The target is a bacterial protein adenylyltransferase, possibly a single domain of it: MEKDFFEEYIKHTEPEKKEKAYAWSIGIGLQDVDGIKPSKYLIETAKQNIEGEISLEQAEKMITAYYEEKPSRDEERNKEADEVALRITRIITEPAFSFTPNEYLSIHYRLFKGIYSHAGQIREYNITKKEWILNEKSVTYGSFSELFKTLEYDLSQEKSFNYKNLNMDEIIKHLALFVSKLWQIHVFAEGNTRTTAVFFIKYLKTLGFEVGNELFSEHSWYFRNALVRANYNDLKNGVFKTTEYLEKFLRNLLLGEKNILKNRDLHI

The starting nanobody, numbered sequentially along its chain: EVQLVESGGGLVQAGGSLRLSCAASGSINFFLKAGWYRQAPGKQRVVVASINLQGSADYSNSVKGRFTISRDNAKNTVYLQMNSLKPEDTAVYYCWLKFFLGGEYWGQGTQVTVSS

The two are predicted to dock like this:
């Protein structure tokens, strides 16, 4: 298990500090989907924000100054991890959210402005990405000529979806299908999983779900691999796409279940 | 339409126990959050305990350690196990449920009387 940097705040009953600690934990944990980690300086800065000693705006200035003072502090992309972790923390705590294609693009822009030259921009070429759990094979991602159209269609279908009279199992399955299809489009050249996660978290909150727990902080890599398995078929070798693993993640996230989340189980 | 059925109230001697239940029926899916509130004679209705969908519970200081809130999602039911009851626990107890995309509902209230 990864170290819980904010355990003391999560276990105590001060609601405001507990909410901030969960938001930071999500922002930090989501960096795992791209194999990067925030600096120790970010962790200490986050604690000052949780305590109410500094605002998120002040924290952002402190992070900027930290790397401007000595650019060599940026090791293994930890400047990116620090900046994006803070930006995720800000976005998921904001009440404003529009369930639209433009919001999805805007989230990517906000997360990656000044980090990726393509922040907020739809890719103009097709991509493949080799996956260890797929024996170096790739999910089939959206065609570059259809990205915005597919995004618009998938969001409109979800917006009109009728949740009335569905039971818990049916809702979990549906949410797993929705987020896996959104992710599969892979609208951007990079940053798709973090953008999808942030959009999905905000969407879950509009549905009334609470997401304050350890799942994204400790299991973001499992979440990423579960999305891969939800979108991969190799019928020749008897491999079928399955939302099974993503559903386990969502049950732990949303329902407080204690399903075992082992990445090795996702390997084909 | 959602309907709440509360049960388990009554008269009990100090030190005793009661188990309240609140079952939801009607055109429903599931509740995101539930709570038990109480209103003593001449006082405001106050929260006693709450539980979220993840199973995380919060208690007022006056009942912490004595009362346990729980939920059964398959039955759309919330429970309040009340142990080591005191005369000051005497009140009308109300359940409150917030449903997924379905609004909030209150029970009719059930009387709990703890005699000394």
């Amino acid at each position: 298990m990864e170290k819980d940097f904010f355990e003391e705040y999560i276990k105590h009953t001060e609601p405001e500090k507990k909410e901030k600690a969960y938001a930071w934990s999500i922002g930090i944990g989501l960096q795992d989907v791209d194999g990067i980690k925030p600096s120790k300086y970010l962790i200490e800065t986050a604690k000052q924000n949780i305590e109410g000693e500094i605002s998120l705006e002040q924290a952002e200035k402190m992070i900027t100054a930290y790397y401007e003072e000595k650019p060599s502090r940026d090791e293994e992309r930890n400047k990116e991890a620090d900046e994006v972790a803070l930006r995720i923390t800000r976005i998921i705590t904001e009440p404003a959210f529009s369930f639209t294609p433009n919001e999805y693009l805007s989230i990517h822009y906000r997360l990656f402005k000044g980090i990726y030259s393509h922040a907020g921009q739809i890719r103009e070429y097709n991509i493949t990405k080799k996956e260890w759990i797929l024996n170096e094979k790739s999910v089939t991602y959206g065609s570059f000529s259809e990205l915005f159209k597919t995004l618009e269609y998938d969001l409109s279908q979800e917006k009109s979806f009728n949740y009335k009279n569905l039971n818990m199992d049916e809702i979990i399955k549906h949410l797993a299908l929705f987020v896996s299809k959104l992710w599969q489009i892979h609208v951007f050249a990079e940053g798709n999983t973090r953008t999808t996660a942030v959009f999905f978290i905000k969407y879950l909150k509009t549905l009334g779900f609470e997401v304050g727990n350890e799942l994204f902080s400790e299991h973001s890599w499992y979440f990423r691999n579960a999305l891969v398995r939800a979108n991969y078929n190799d019928l020749k070798n008897g491999v079928f796409k399955t939302t099974e693993y993503l559903e386990k993640f969502l049950r732990n996230l949303l329902l407080g279940e204690k399903n075992i989340l082992k990445n090795r189980d996702l390997h084909i | 339409e959602v309907q709440l059925v509360e049960s388990g109230g009554g008269l009990v001697q100090a030190g005793g126990s009661l188990r309240l239940s609140c079952a939801a029926s009607g055109s429903i899916n599931f509740f995101l959050k539930a709570g038990w509130y109480r209103q003593a004679p001449g006082k405001q209705r106050v929260v006693v305990a709450s539980i979220n969908l993840q199973g995380s519970a919060d208690y007022s200081n006056s009942v912490k350690g004595r009362f346990t809130i729980s939920r059964d999602n398959a039955k759309n039911t919330v429970y309040l196990q009340m142990n080591s009851l005191k005369p000051e626990d005497t009140a009308v107890y109300y359940c409150w449920l917030k449903f997924f995309l379905g609004g909030e509902y209150w029970g009719q209230g059930t009387q709990v009387t703890v005699s000394s």

All structures and outcomes below come from a structural model and are likely but unverified predictions.

## Design 1

What does Phe30Gly + Leu53Ile + Phe100Ile do to the nanobody? Phe30 in CDR1 rests against target Met168, Ile171 and Phe209, and Leu53 in CDR2 against target Phe209 and Leu255. Phe100 in CDR3 fills a hydrophobic patch of target Tyr163, Ile171, Leu207 and Phe209.

Result: The modelled interface deteriorates. Ile100 keeps the patch, but Gly30 only grazes the target and Ile53 trades Phe209 for Met168. Losing the ring at 30 may leave hydrophobic surface uncovered.

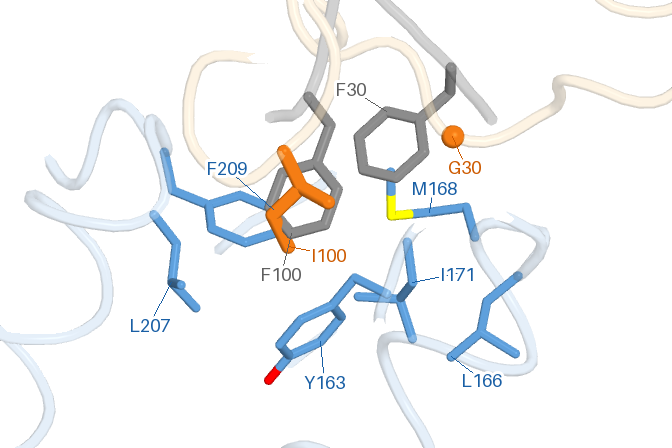
Phe100Ile and Phe30Gly near target Tyr163, Met168, Ile171 and Phe209, with old side chains gray, new ones orange and target residues blue. Each close-up shows one of several predicted models, with close polar atoms joined by dashes; the discussion ignores those that don't recur across predictions.

## Design 2

How does the starting design respond to Leu32Met + Leu53Ile + Leu101Tyr? Leu32 lies against target Gly208 and Phe209, Leu53 against target Phe209 and Leu255, and Leu101 against target Tyr163.

Result: It ranks lower. Met32 and Tyr101 keep the same partners, while Ile53 again loses Phe209. Isoleucine branches closer to the backbone than leucine and may fit less well here.

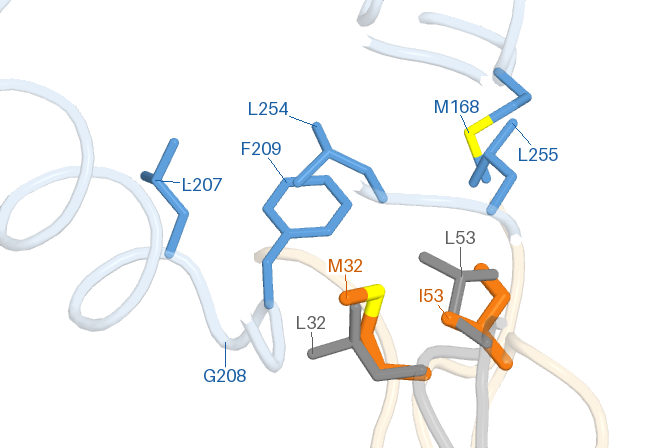
Leu53Ile and Leu32Met beside target Gly208, Phe209 and Leu255.

## Design 3

What about Ile28Lys + Lys98Arg + Phe100Ile? Neither Ile28 nor Lys98 has a steady target contact, while Phe100 occupies the hydrophobic patch.

Result: The predicted effect is positive, and this becomes the working design. Lys28 meets target Asn165, Arg98 hydrogen-bonds to the backbone of target Gly208, and Ile100 retains the patch. Binder Asn29 also settles against target Asn167 and Ile171. No single replacement can be credited.

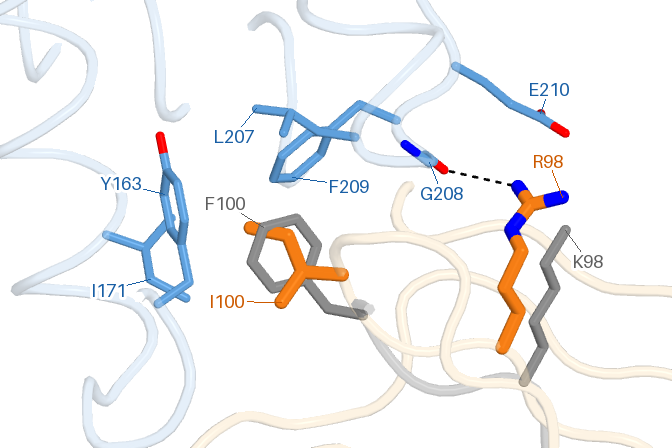
Phe100Ile and Lys98Arg with target Tyr163, Leu207, Gly208 and Phe209.

## Design 4

How does Asn29Leu fare? In the working design, Asn29 hydrogen-bonds to the backbone of target Leu166 and touches target Asn167 and Ile171.

Result: It is predicted to be severely damaging. Leu29 touches target Lys164 instead, and binder Arg98 loses its hydrogen bond. Leucine resembles asparagine in size but has no polar group, so the amide probably anchors this loop.

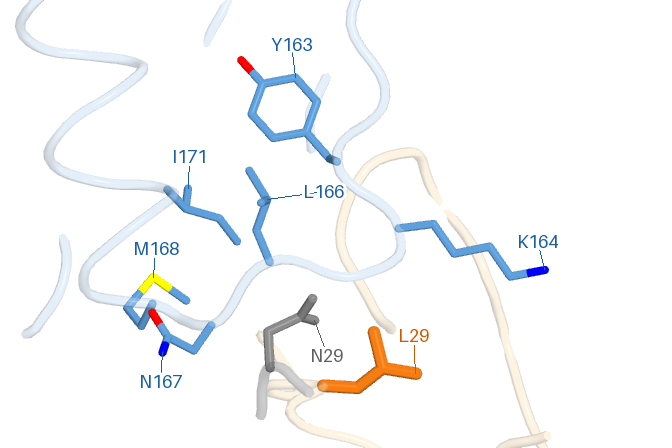
Asn29Leu among target Lys164, Leu166, Asn167 and Ile171.

## Design 5

What follows from Phe30Met + Leu53Ile + Gln54Ile? Phe30 now touches target Met168, and Leu53 target Phe209, Leu254 and Leu255. Gln54 hydrogen-bonds to the backbone of target Glu210, Leu253 and Leu254.

Result: The combination is expected to hurt. Met30 preserves its contact, but Ile53 keeps only Leu255. Ile54 leans on target Leu255 and Gly256, which probably cannot make up for the lost hydrogen bonds.

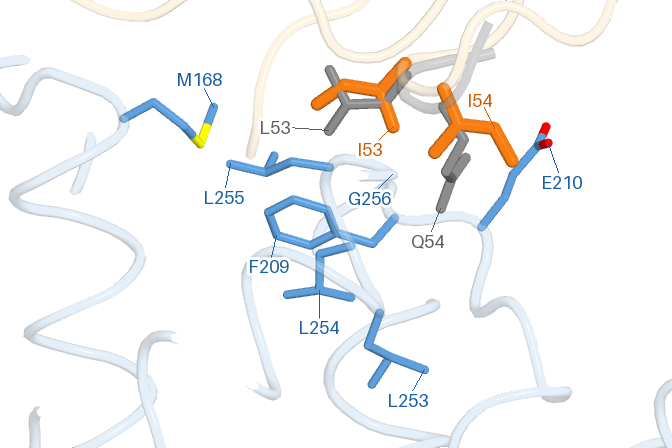
Gln54Ile and Leu53Ile near target Phe209, Glu210 and Leu253 through Gly256.

## Design 6

Where does Gln54Gly + Arg98Gly + Leu101Arg lead? Gln54 and Arg98 both hydrogen-bond to target backbone. Leu101 touches target Tyr163 and Leu207, with a backbone-to-backbone hydrogen bond to the latter.

Result: The predicted effect is negative. Arg101 keeps those contacts and adds hydrogen bonds to target Tyr203 and the Glu158 backbone. However, the glycines forfeit their predecessors' bonds, and binder Lys33 loses its salt bridge to target Glu210. These losses apparently outweigh the gains.

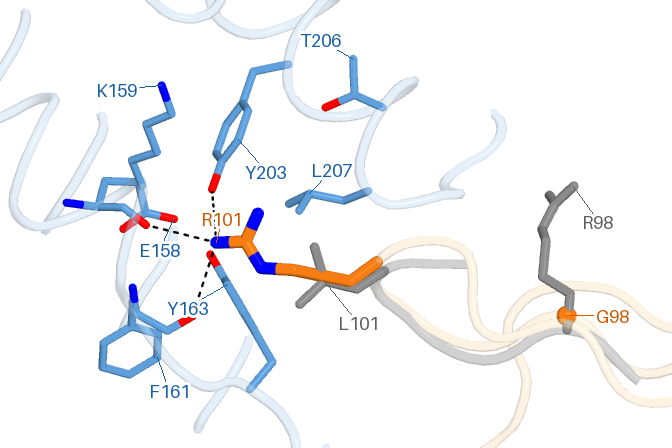
Leu101Arg and Arg98Gly with target Glu158, Tyr163, Tyr203 and Leu207.

## Design 7

What does Lys28Val + Ile100Leu + Gly103Gln change? Lys28 touches target Asn165, Ile100 sits in the hydrophobic patch, and Gly103 has no steady partner.

Result: The design ranks far lower. Val28 and Gln103 make no lasting contact, and Leu100 misses target Ile171. Binder Asn29 also loses its backbone anchor, a plausible cause given design 4.

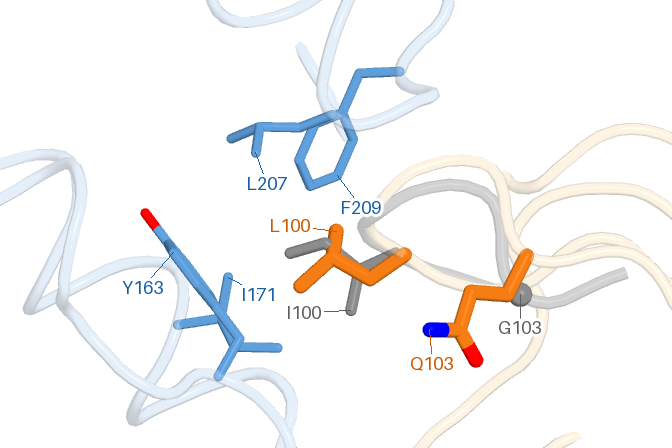
Ile100Leu and Gly103Gln, shown with target Tyr163, Ile171, Leu207 and Phe209.

## Design 8

What is the effect of Gln54Asp alone? Besides its backbone hydrogen bonds, Gln54 rests against target Leu254 and Gly256.

Result: The modelled interface deteriorates sharply. Asp54 merely brushes target Leu255 and Gly256, and binder Asn52 loses its hydrogen bond to target Glu210, although Arg98 gains a salt bridge there. Like isoleucine and glycine, aspartate has no side-chain donor for backbone carbonyls, and its negative charge may also sit badly among them.

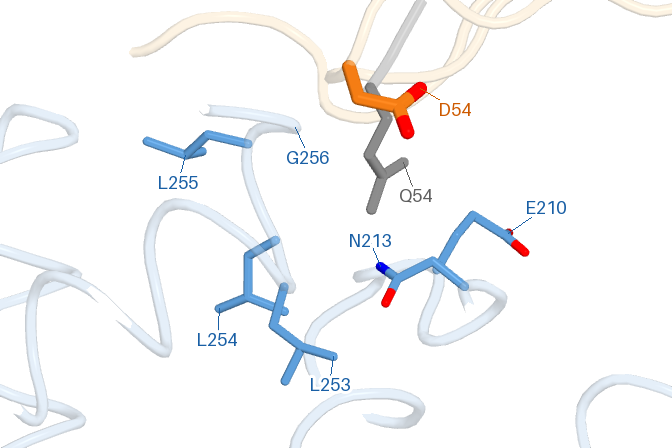
Gln54Asp beside target Glu210 and Leu253 through Gly256.

## Design 9

How does Asn29Ser + Leu32Ile + Phe99Leu compare? Asn29 holds the backbone of target Leu166, Leu32 covers target Gly208 and Phe209, and Phe99 grazes target Leu207.

Result: It is expected to hurt considerably. Ser29 makes only glancing contacts, Ile32 loses Phe209, Leu99 has no steady partner, and binder Arg98 loses its hydrogen bond. Serine is polar but may be too short to replace asparagine.

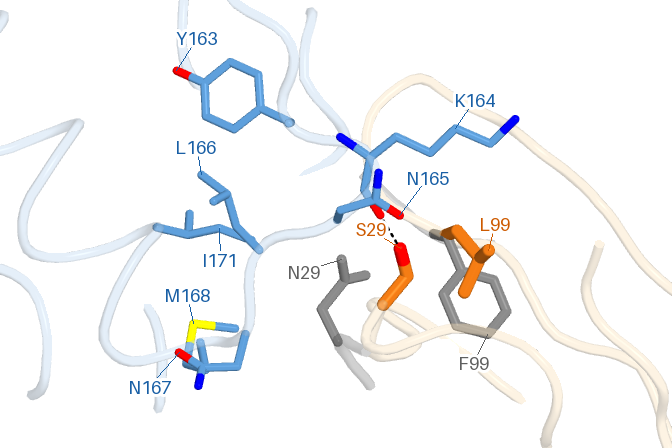
Asn29Ser and Phe99Leu, shown with target Lys164, Asn165, Leu166 and Ile171.

## Design 10

What happens with Asn52Tyr + Ile100Asp + Leu101Gly? Asn52 hydrogen-bonds to target Glu210, Ile100 fills the hydrophobic patch, and Leu101 lies against target Tyr163 and Leu207.

Result: The predicted effect is strongly negative, and the model cannot place the nanobody reliably. Burying a charge in the patch is a likely problem, though the other replacements may contribute.

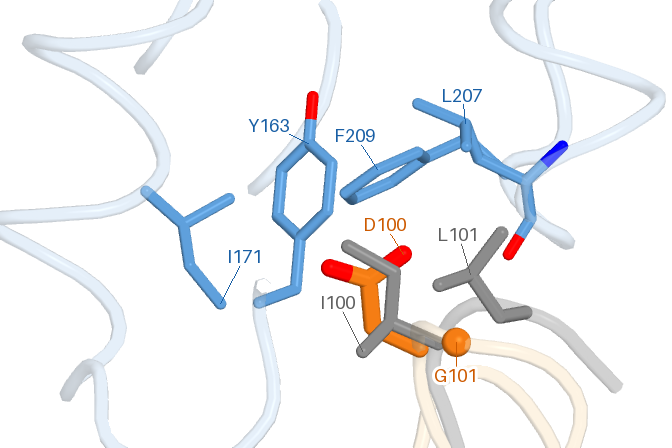
Ile100Asp and Leu101Gly, laid onto the earlier design's pose, with target Tyr163, Ile171, Leu207 and Phe209.

## Design 11

What comes of Lys28Val + Phe30Ile + Ser56Asn? Lys28 touches target Asn165, Phe30 touches target Met168, and Ser56 skims target Lys18.

Result: This design ranks lower. Val28 meets target Asn165 and Leu166, Ile30 keeps Met168, and Asn56 has no steady contact. As with the earlier Val28 design, binder Asn29 leaves target Asn167 and Ile171, hinting at a shift in CDR1.

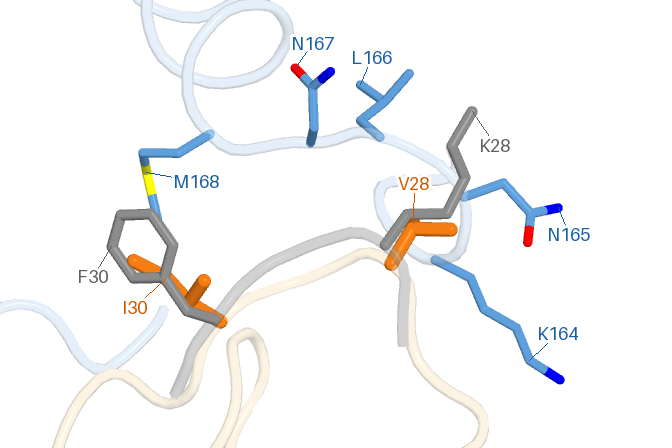
Lys28Val and Phe30Ile near target Asn165, Leu166 and Met168.

## Design 12

What does Gly102Asn do by itself? Gly102 in CDR3 makes only faint contact with target Leu207.

Result: It is predicted to be advantageous and joins the working design. Asn102 hydrogen-bonds to the backbone of target Thr206, which seems to outweigh binder Leu101's lost side-chain contact with target Leu207.

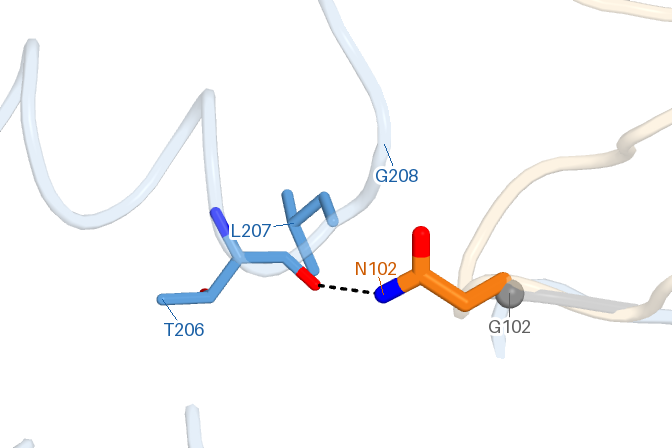
Gly102Asn beside target Thr206, Leu207 and Gly208.

## Design 13

And Ser56Asn on its own? Ser56 in CDR2 just brushes target Lys18.

Result: The replacement is predicted to be tolerated, ranking about the same, and is not kept. Asn56 finds no steady partner, so it probably was not behind design 11's decline.

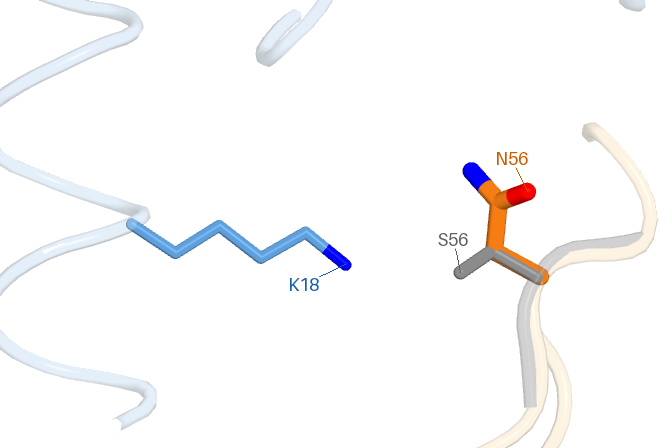
Ser56Asn near target Lys18.

## Design 14

How does Arg98Tyr + Ile100Phe + Leu101Phe perform? Arg98 bonds to the backbone of target Gly208, and Ile100 occupies the patch. Leu101 touches target Tyr163 and pairs with the backbone of target Leu207.

Result: The modelled interface deteriorates greatly. Phe100 keeps the patch and Phe101 touches target Tyr163 and Lys164, but the backbone hydrogen bonds from 98, 101 and 102 vanish, as does binder Lys33's salt bridge. The rings may crowd CDR3 out of position.

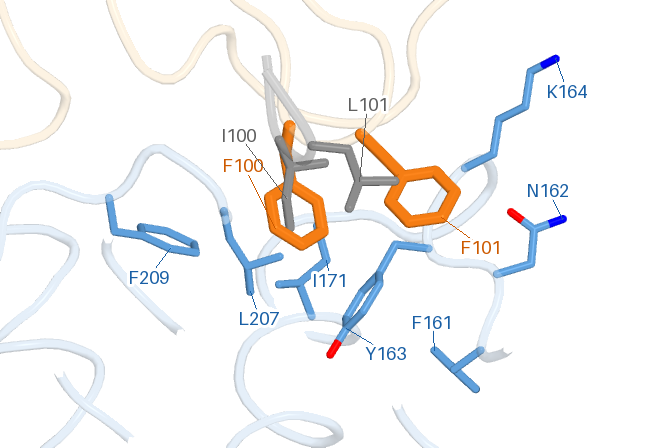
Ile100Phe and Leu101Phe with target Tyr163, Lys164, Ile171, Leu207 and Phe209.

## Design 15

What about Leu53Ile + Ser56Leu + Ile100Asp? Leu53 contacts target Phe209, Leu254 and Leu255, Ser56 skims target Lys18, and Ile100 sits in the patch.

Result: The set is predicted to be highly damaging, with no dependable placement on the target. Design 10 shares both Asp100 and this outcome, strengthening suspicion of the buried charge.

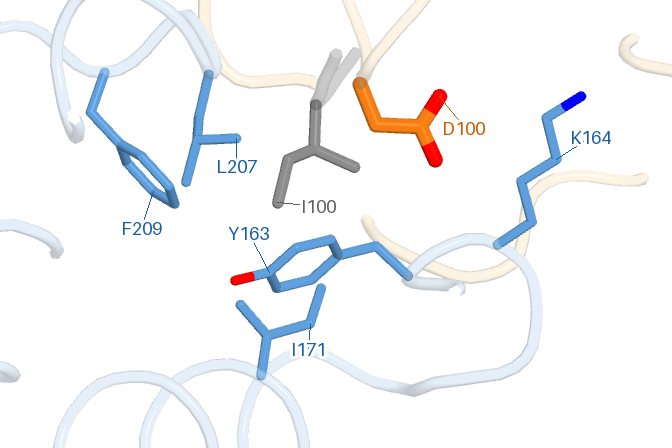
Ile100Asp, laid onto the earlier design's pose, among target Tyr163, Ile171, Leu207 and Phe209.

## Design 16

What does Phe30Leu + Lys33Asn + Gly103Glu bring? Phe30 touches target Met168, Lys33 forms a salt bridge with target Glu210, and Gly103 has no steady contact.

Result: The modelled interface improves, and all three replacements are kept. Leu30 retains Met168, Asn33 hydrogen-bonds to Glu210, and Glu103 forms a salt bridge with target Lys164. That new charge pair may help, although no design isolates it.

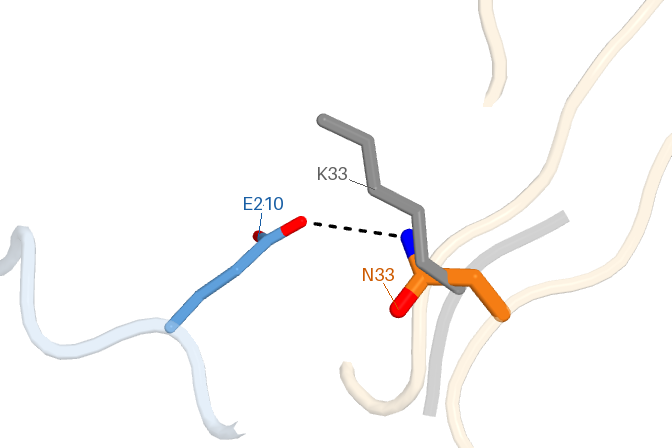
Lys33Asn beside target Glu210.

## The overall best

Design 16 ranks far higher than the start and has a confidently predicted interface. It carries Ile28Lys + Phe30Leu + Lys33Asn + Lys98Arg + Phe100Ile + Gly102Asn + Gly103Glu.

Its sequence: EVQLVESGGGLVQAGGSLRLSCAASGSKNLFLNAGWYRQAPGKQRVVVASINLQGSADYSNSVKGRFTISRDNAKNTVYLQMNSLKPEDTAVYYCWLRFILNEEYWGQGTQVTVSS

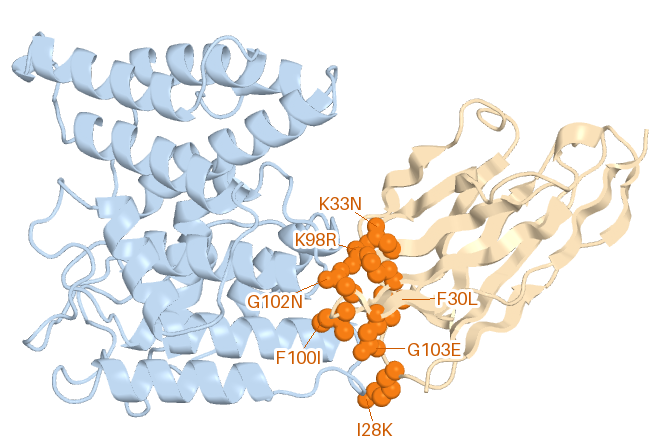
The final complex, with the target pale blue, the binder pale orange and side chains that differ from the start as orange spheres.

## What this target wants

The predictions favor a hydrophobic center ringed by hydrogen bonds to target backbone. Binder Ile100 covers target Tyr163, Ile171, Leu207 and Phe209, supported by Leu30 on target Met168 and by Leu32 and Leu53 on target Phe209.

Around that center, single replacements give the clearest support to three binder amides: Asn29, Gln54 and Asn102, which bond to the backbone of target Leu166, Leu253 and Thr206, respectively. Binder Arg98 and Leu101 add bonds to the backbone of target Gly208 and Leu207. The favored design also offers Lys28 to target Asn165, Asn33 and Asn52 to target Glu210, and Glu103 to target Lys164.

The predictions argue against leucine at binder position 29 and aspartate at 54. Less certainly, because they appear only in combinations, they disfavor aspartate at 100, isoleucine at 53, valine at 28, serine at 29, and aromatic rings at 98, 100 and 101 together.